The starting design is a 65-residue minibinder set against Ribonuclease BN from Clostridia, possibly a single domain of that protein.

Target: MAATVEIINLVDNTVTVRGLIAEHGLAFLVRKGGKTFLFDTGAGAAVVQNMLSLGIDPREITGVALSHGHDDHTGGLKKICEITGPLPVYAHPDAFTAKYRLREGEEARYIGIPWSRAELETSGAVFHLSRQPVELAEGIVLTGEIRPRQAFEALSSEFRLLAGGEYLQDNLWDDQSLIISTQEGPLVLLGCAHSGLISTLERVLELTGAGRIFAVIGGTHLKDAGPERLEKTISALPRFGLRYLVACHCTGFRASAALYQALGDKFIYNETGRAFRFAC

Starting design: MLSREEFEEKLMELIMKHGILFDVQNGEIPESDFKRLKKDPEFRELYREYFGREPDYEGLIRFLR

The binder's Met16, in its first helix, rests on the target's Thr4, Arg277, Phe278 and Ala279. A loop then runs along a target strand, with binder Phe22 and Val24 forming backbone hydrogen bonds to Arg277 and Ala275. Beyond it, the start of the second helix meets the target's Tyr244 and Asp265. All structures and changes in binding described here come from a computer model that assesses predicted interfaces, and none is measured.

## The start of the second helix

What happens when Glu31Met and Asp33Pro are made together? The binder's Glu31 hydrogen-bonds through its backbone to target Asp265, while Asp33 lies against target Tyr244 and hydrogen-bonds to it.

This variant comes out far behind in the prediction, and the starting design remains the running best. The model finds no reliable placement for it, so its contacts are unknown. Proline cannot reproduce aspartate's side-chain hydrogen bond and may distort the helix, but either substitution could be responsible.

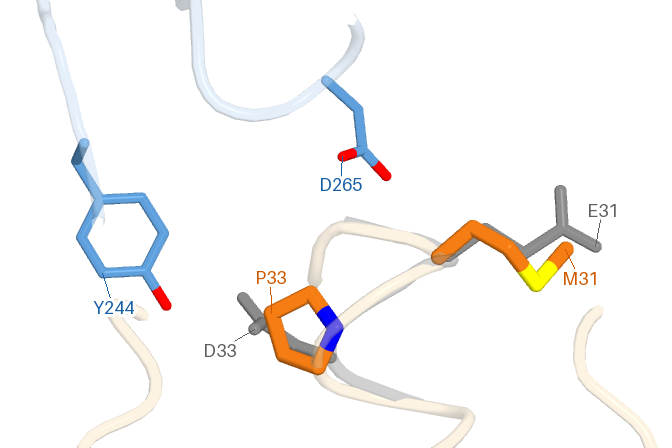
Glu31Met and Asp33Pro are overlaid on the earlier design's pose near Tyr244 and Asp265, with old side chains gray, new ones orange and target residues blue. These views use one predicted model apiece and draw its polar contacts as dashes; some don't hold up in repeat predictions, and the text doesn't count them.

## Serine 32

The binder's Ser32 hydrogen-bonds to target Asp265 through both backbone and side chain. How does Ser32Glu fare?

The substitution is predicted to be harmful and is dropped. Its position on the target is too uncertain to read contacts from. Plausibly, replacing a small hydroxyl donor with a longer, negative side chain both removes a hydrogen bond and repels the aspartate.

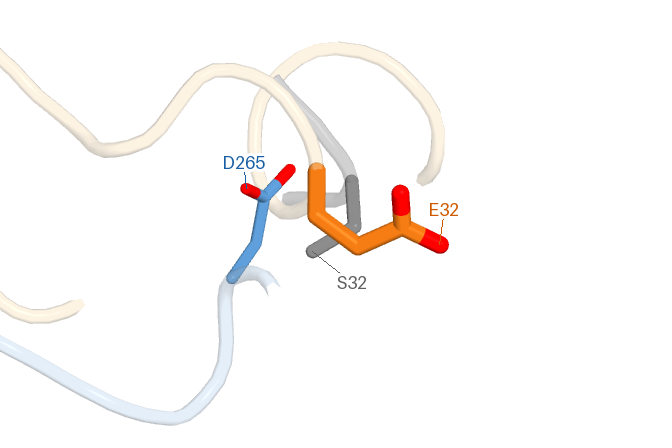
Ser32Glu is shown with the target's Asp265.

## Arginine 36

Arg36, in the binder's second helix, sits close to another positive residue, the target's Arg243. What does Arg36Gly do?

The modelled interaction stays about the same, so Arg36 is retained. Glycine makes no lasting contact with the target. The neighboring like charges apparently cost little, or any relief is offset by glycine's poor fit to a helix.

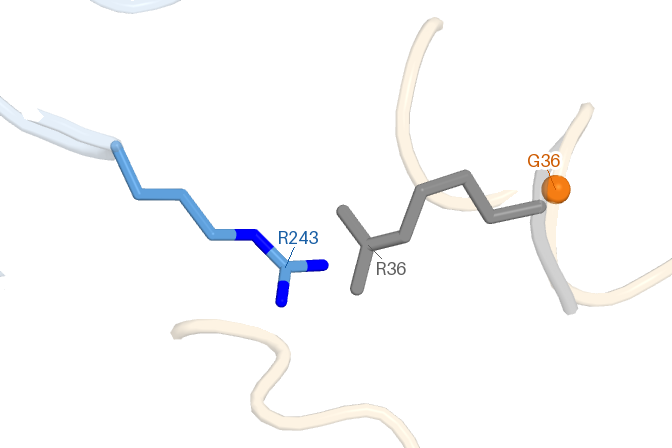
Arg36Gly is shown with the target's Arg243.

## Two loop positions

The binder's Ile20 only grazes target Tyr244 and Arg277, whereas Val24 pairs with the backbone of Ala275 and rests against Ala275 and Arg277. What follows from Ile20Phe with Val24Leu?

The pair is predicted to be harmless but no improvement, and neither is kept. Phe20 remains peripheral, brushing Arg243, Tyr244, Arg277 and Phe278. Leu24 preserves valine's contacts and also reaches Glu6 and Phe276. Extra hydrophobic bulk seems tolerated here, although opposing effects could be cancelling.

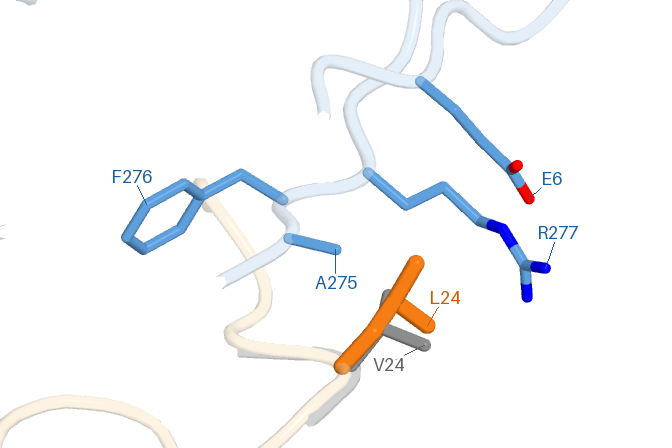
Val24Leu is shown with the target's Glu6, Ala275, Phe276 and Arg277.

## Leucine 21

The binder's Leu21 nestles against the target's aromatic Tyr244, Phe276 and Phe278, and its backbone hydrogen-bonds to Tyr244. What is the effect of Leu21Arg?

By the model, this variant is less likely to bind, and it is set aside. No dependable pose emerges. A likely reason is that arginine's charged tip must give up water to enter a largely nonpolar patch that suits leucine.

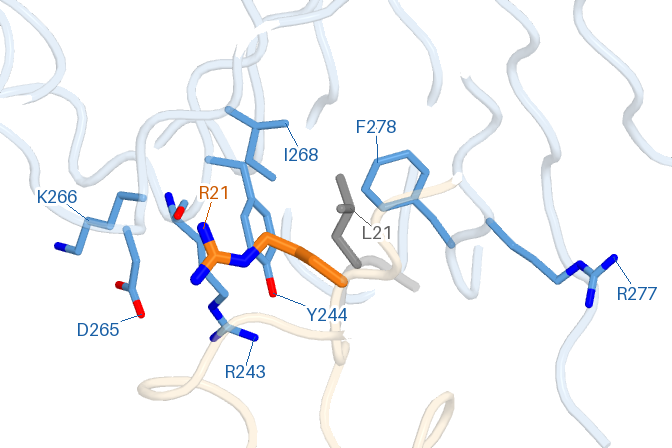
Leu21Arg is overlaid on the earlier design's pose among the target's Arg243, Tyr244, Asp265, Lys266, Ile268, Arg277 and Phe278.

## Glutamate 13

Glu13, in the binder's first helix, has no consistent contact with the target. What comes of shortening it with Glu13Asp?

The variant comes out ahead in the prediction and becomes the running best. Asp13 keeps the negative charge and merely brushes the target's Met1, so the contacts do not explain the gain.

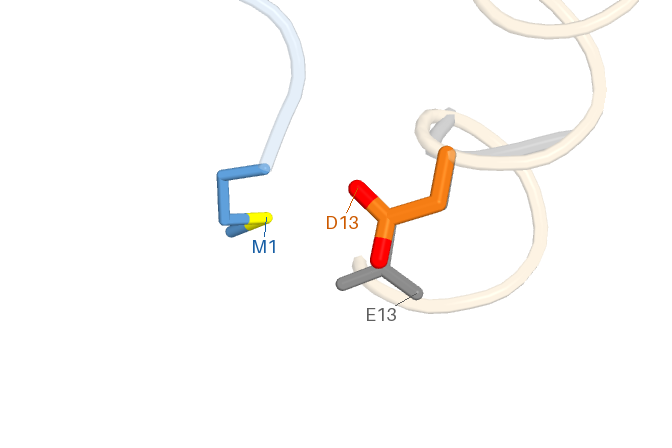
Glu13Asp is shown with the target's Met1.

## Proline 30

The binder's Pro30 lies in the loop just before the second helix, against target Asp265. How does Pro30Ile change matters?

The modelled interaction gets stronger, and Ile30 joins Asp13 in the running best. Isoleucine still touches Asp265 and now also meets Tyr244. Its branched hydrocarbon probably covers part of the tyrosine ring that proline cannot reach.

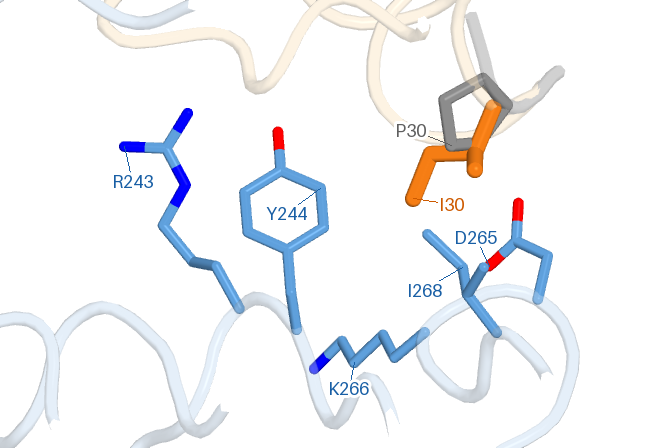
Pro30Ile is shown with the target's Arg243, Tyr244, Asp265, Lys266 and Ile268.

## Position 21 again

What about Leu21Met, at the binder residue that sits on target Tyr244, Phe276 and Phe278?

The prediction is essentially unchanged, and the running best keeps leucine. Met21 preserves those contacts and the backbone bond to Tyr244, while extending to Val246 and Ile268. Elsewhere, the backbones of binder Met16 and Lys17 gain hydrogen bonds to target Gln183, and binder Val24 loses a contact it has with Phe276 in the running best. Unlike arginine, methionine is nonpolar, which probably explains why the patch accepts it. Touching more residues, however, brings no clear benefit.

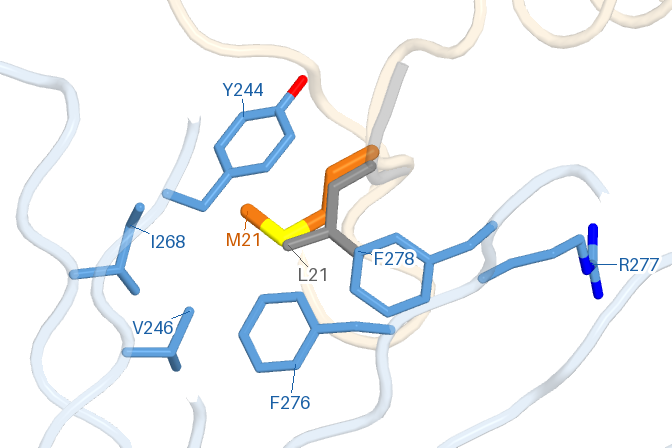
Leu21Met is shown with the target's Tyr244, Val246, Ile268, Phe276, Arg277 and Phe278.

## Position 36 again

In the running best, binder Arg36 lies against target Arg243 despite their shared charge. How does Arg36Tyr compare?

This substitution is predicted to be harmful, so arginine stays. Tyr36 hardly reaches Arg243. Binder Asp33 gains a salt bridge to that arginine, while Val24 slips off target Phe276. Since glycine is tolerated at 36, losing arginine is unlikely to be the whole cause. The bulky ring may fit awkwardly, but the contacts leave this unsettled.

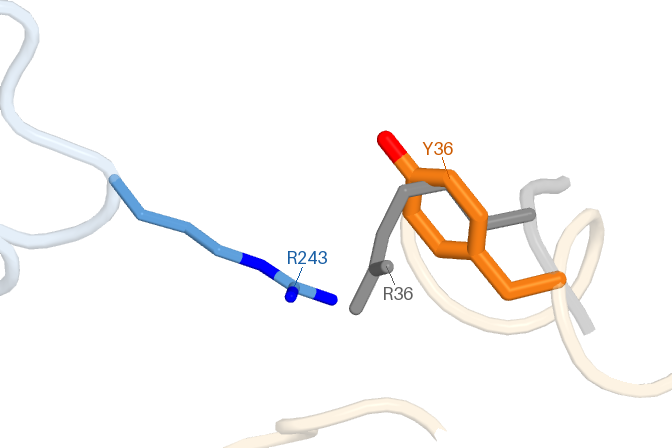
Arg36Tyr is shown with the target's Arg243.

## Positions 25 and 30

The binder's Gln25 rests on target Val17 and Arg274, and its Ile30 on Tyr244 and Asp265. What results from combining Gln25Tyr and Ile30Asn?

The modelled interaction gets much weaker, and both are discarded. Tyr25 shifts to Leu54 and Ala275. Asn30 stays against Asp265 and hydrogen-bonds to its backbone, but leaves Tyr244. The loop's other contacts change too: binder Asp23 lies against Arg274 and bonds to the Ala275 backbone, binder Glu28 forms a salt bridge with Arg274, and Val24 loses Phe276. The new polar bonds apparently cannot repay the disturbed packing, though the blame cannot be divided between the substitutions.

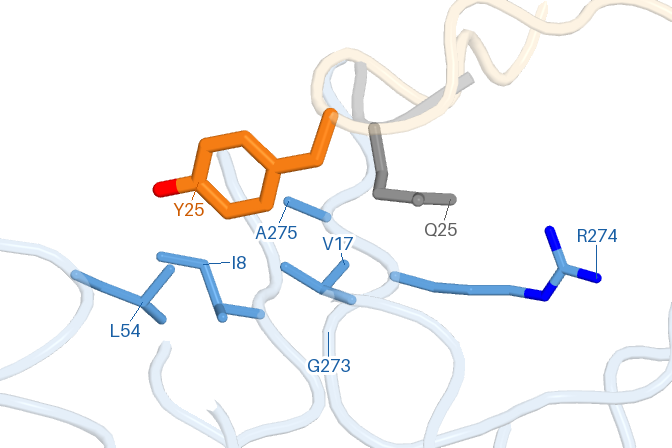
Gln25Tyr is shown with the target's Ile8, Val17, Leu54, Gly273, Arg274 and Ala275.

## Isoleucine 30

Binder Ile30 touches both Tyr244 and the negatively charged Asp265 on the target. What does the positive side chain of Ile30Lys do?

The variant comes out behind in the prediction, leaving isoleucine in place. Lys30 lies against Asp265 and Ile268 without forming a salt bridge. It loses Tyr244, and binder Glu31 loses its backbone bond to Asp265. Proline, asparagine and lysine all miss the tyrosine, which suggests that nonpolar contact with that ring is what this position rewards.

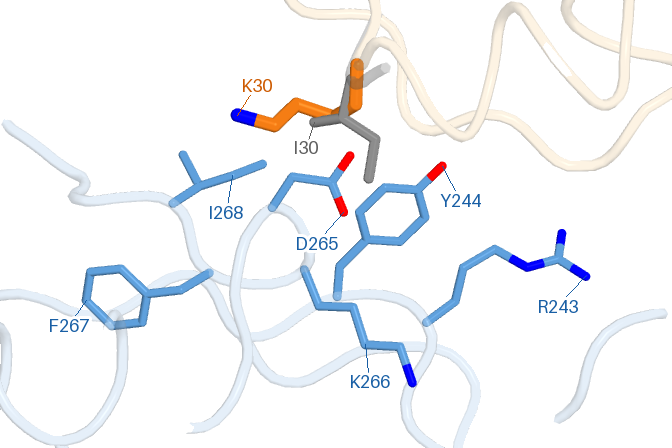
Ile30Lys is shown with the target's Arg243, Tyr244, Asp265, Lys266, Phe267 and Ile268.

## Valine 24

In the running best, binder Val24 bonds to the backbone of target Ala275 and sits against Ala275, Phe276 and Arg277. How does Val24Lys fare?

It is less likely to bind, by the model, and is not carried forward. Lys24 keeps the backbone bond and gains a salt bridge to Glu6, but no longer touches Phe276. Binder Met16 also loses target Thr4. Given that the variant containing leucine here holds level, charge is a likelier problem than size: the salt bridge may not compensate for placing lysine beside Arg277.

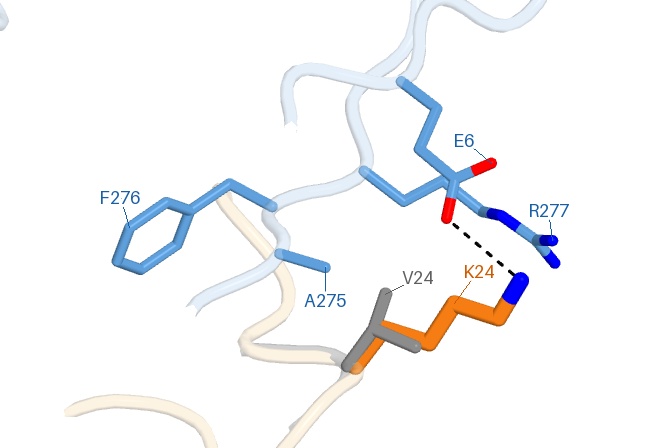
Val24Lys is shown with the target's Glu6, Ala275, Phe276 and Arg277.

## Positions 16 and 26

The binder's Met16 spans target Thr4, Arg277, Phe278 and Ala279, while its Asn26 only skims Arg274. What happens with Met16Asn plus Asn26Gly?

Together they are predicted to be harmful, and the running best is unchanged. Of methionine's packing partners, Asn16 keeps only Ala279. Gly26 has no stable contact, and binder Gln25 comes away from Arg274. Losing the long nonpolar side chain is a plausible cause, but glycine may also loosen the loop, and this variant cannot separate the two.

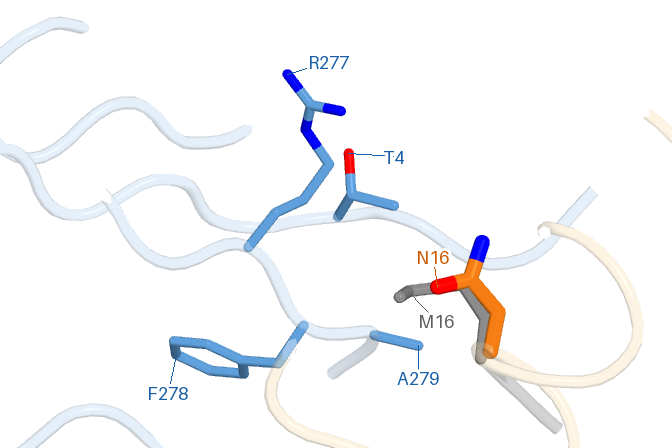
Met16Asn is shown with the target's Thr4, Arg277, Phe278 and Ala279.

## Positions 21 and 26

Binder Leu21 occupies the patch formed by target Tyr244, Phe276 and Phe278, and Asn26 lightly touches Arg274. What does Leu21Met do alongside Asn26Arg?

The modelled interaction gets stronger, and both substitutions enter the running best. Met21 again reaches Val246 and Ile268, with the same backbone bonds gained at Gln183 and the same loss of Val24's contact with Phe276. Arg26 forms a salt bridge with target Glu271 and lies against Arg274. Because Leu21Met alone makes little difference on this background, the gain probably comes from Arg26, perhaps with methionine's help. Attraction to Glu271 seems to outweigh the like charge of Arg274.

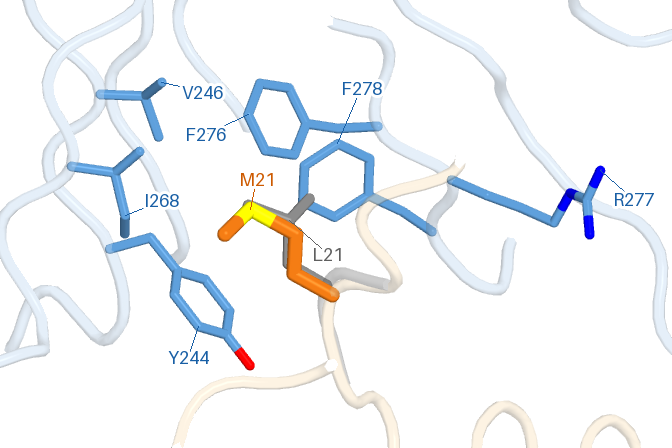
Leu21Met is shown with the target's Tyr244, Val246, Ile268, Phe276, Arg277 and Phe278.

## What the predictions favor

The best design overall carries Glu13Asp, Leu21Met, Asn26Arg and Pro30Ile. It comes out far ahead of the starting design in the prediction, and the model is confident about its interface.

Final design: MLSREEFEEKLMDLIMKHGIMFDVQRGEIIESDFKRLKKDPEFRELYREYFGREPDYEGLIRFLR

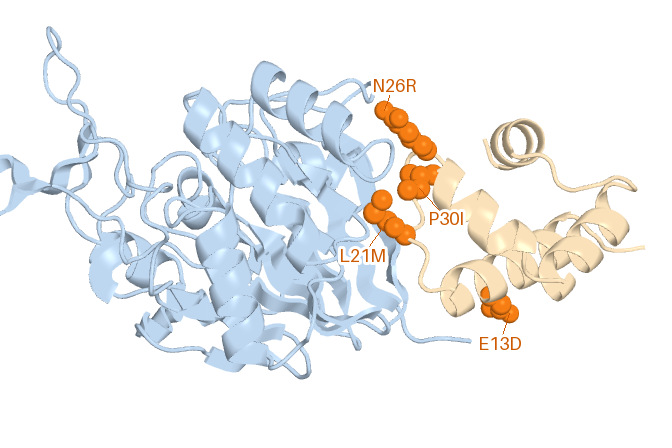
The whole final complex is shown with the target pale blue, the binder pale orange and the side chains that differ from the start as orange spheres.

The predictions favor a binder loop whose backbone pairs with target Ala275 and Arg277, supported by nonpolar side chains. On the binder, these are leucine or methionine at 21 for the aromatic patch, valine or perhaps leucine at 24, and isoleucine at 30 against Tyr244. Met16 and Gln25 look worth preserving, although each is replaced only alongside another substitution.

Polar side chains do best with particular partners. The modelled interface has binder Ser32 at target Asp265, Asp33 at Tyr244, Asp23 at Arg274 and Arg26 at Glu271. Aspartate is also preferred to glutamate at binder position 13, for reasons that remain unclear.

The predictions argue against positive charge at binder positions 21, 24 and 30, glutamate at 32, tyrosine at 36, and methionine at 31 paired with proline at 33. On this target, an added salt bridge or hydrogen bond is not enough to raise predicted binding when the packing around it suffers.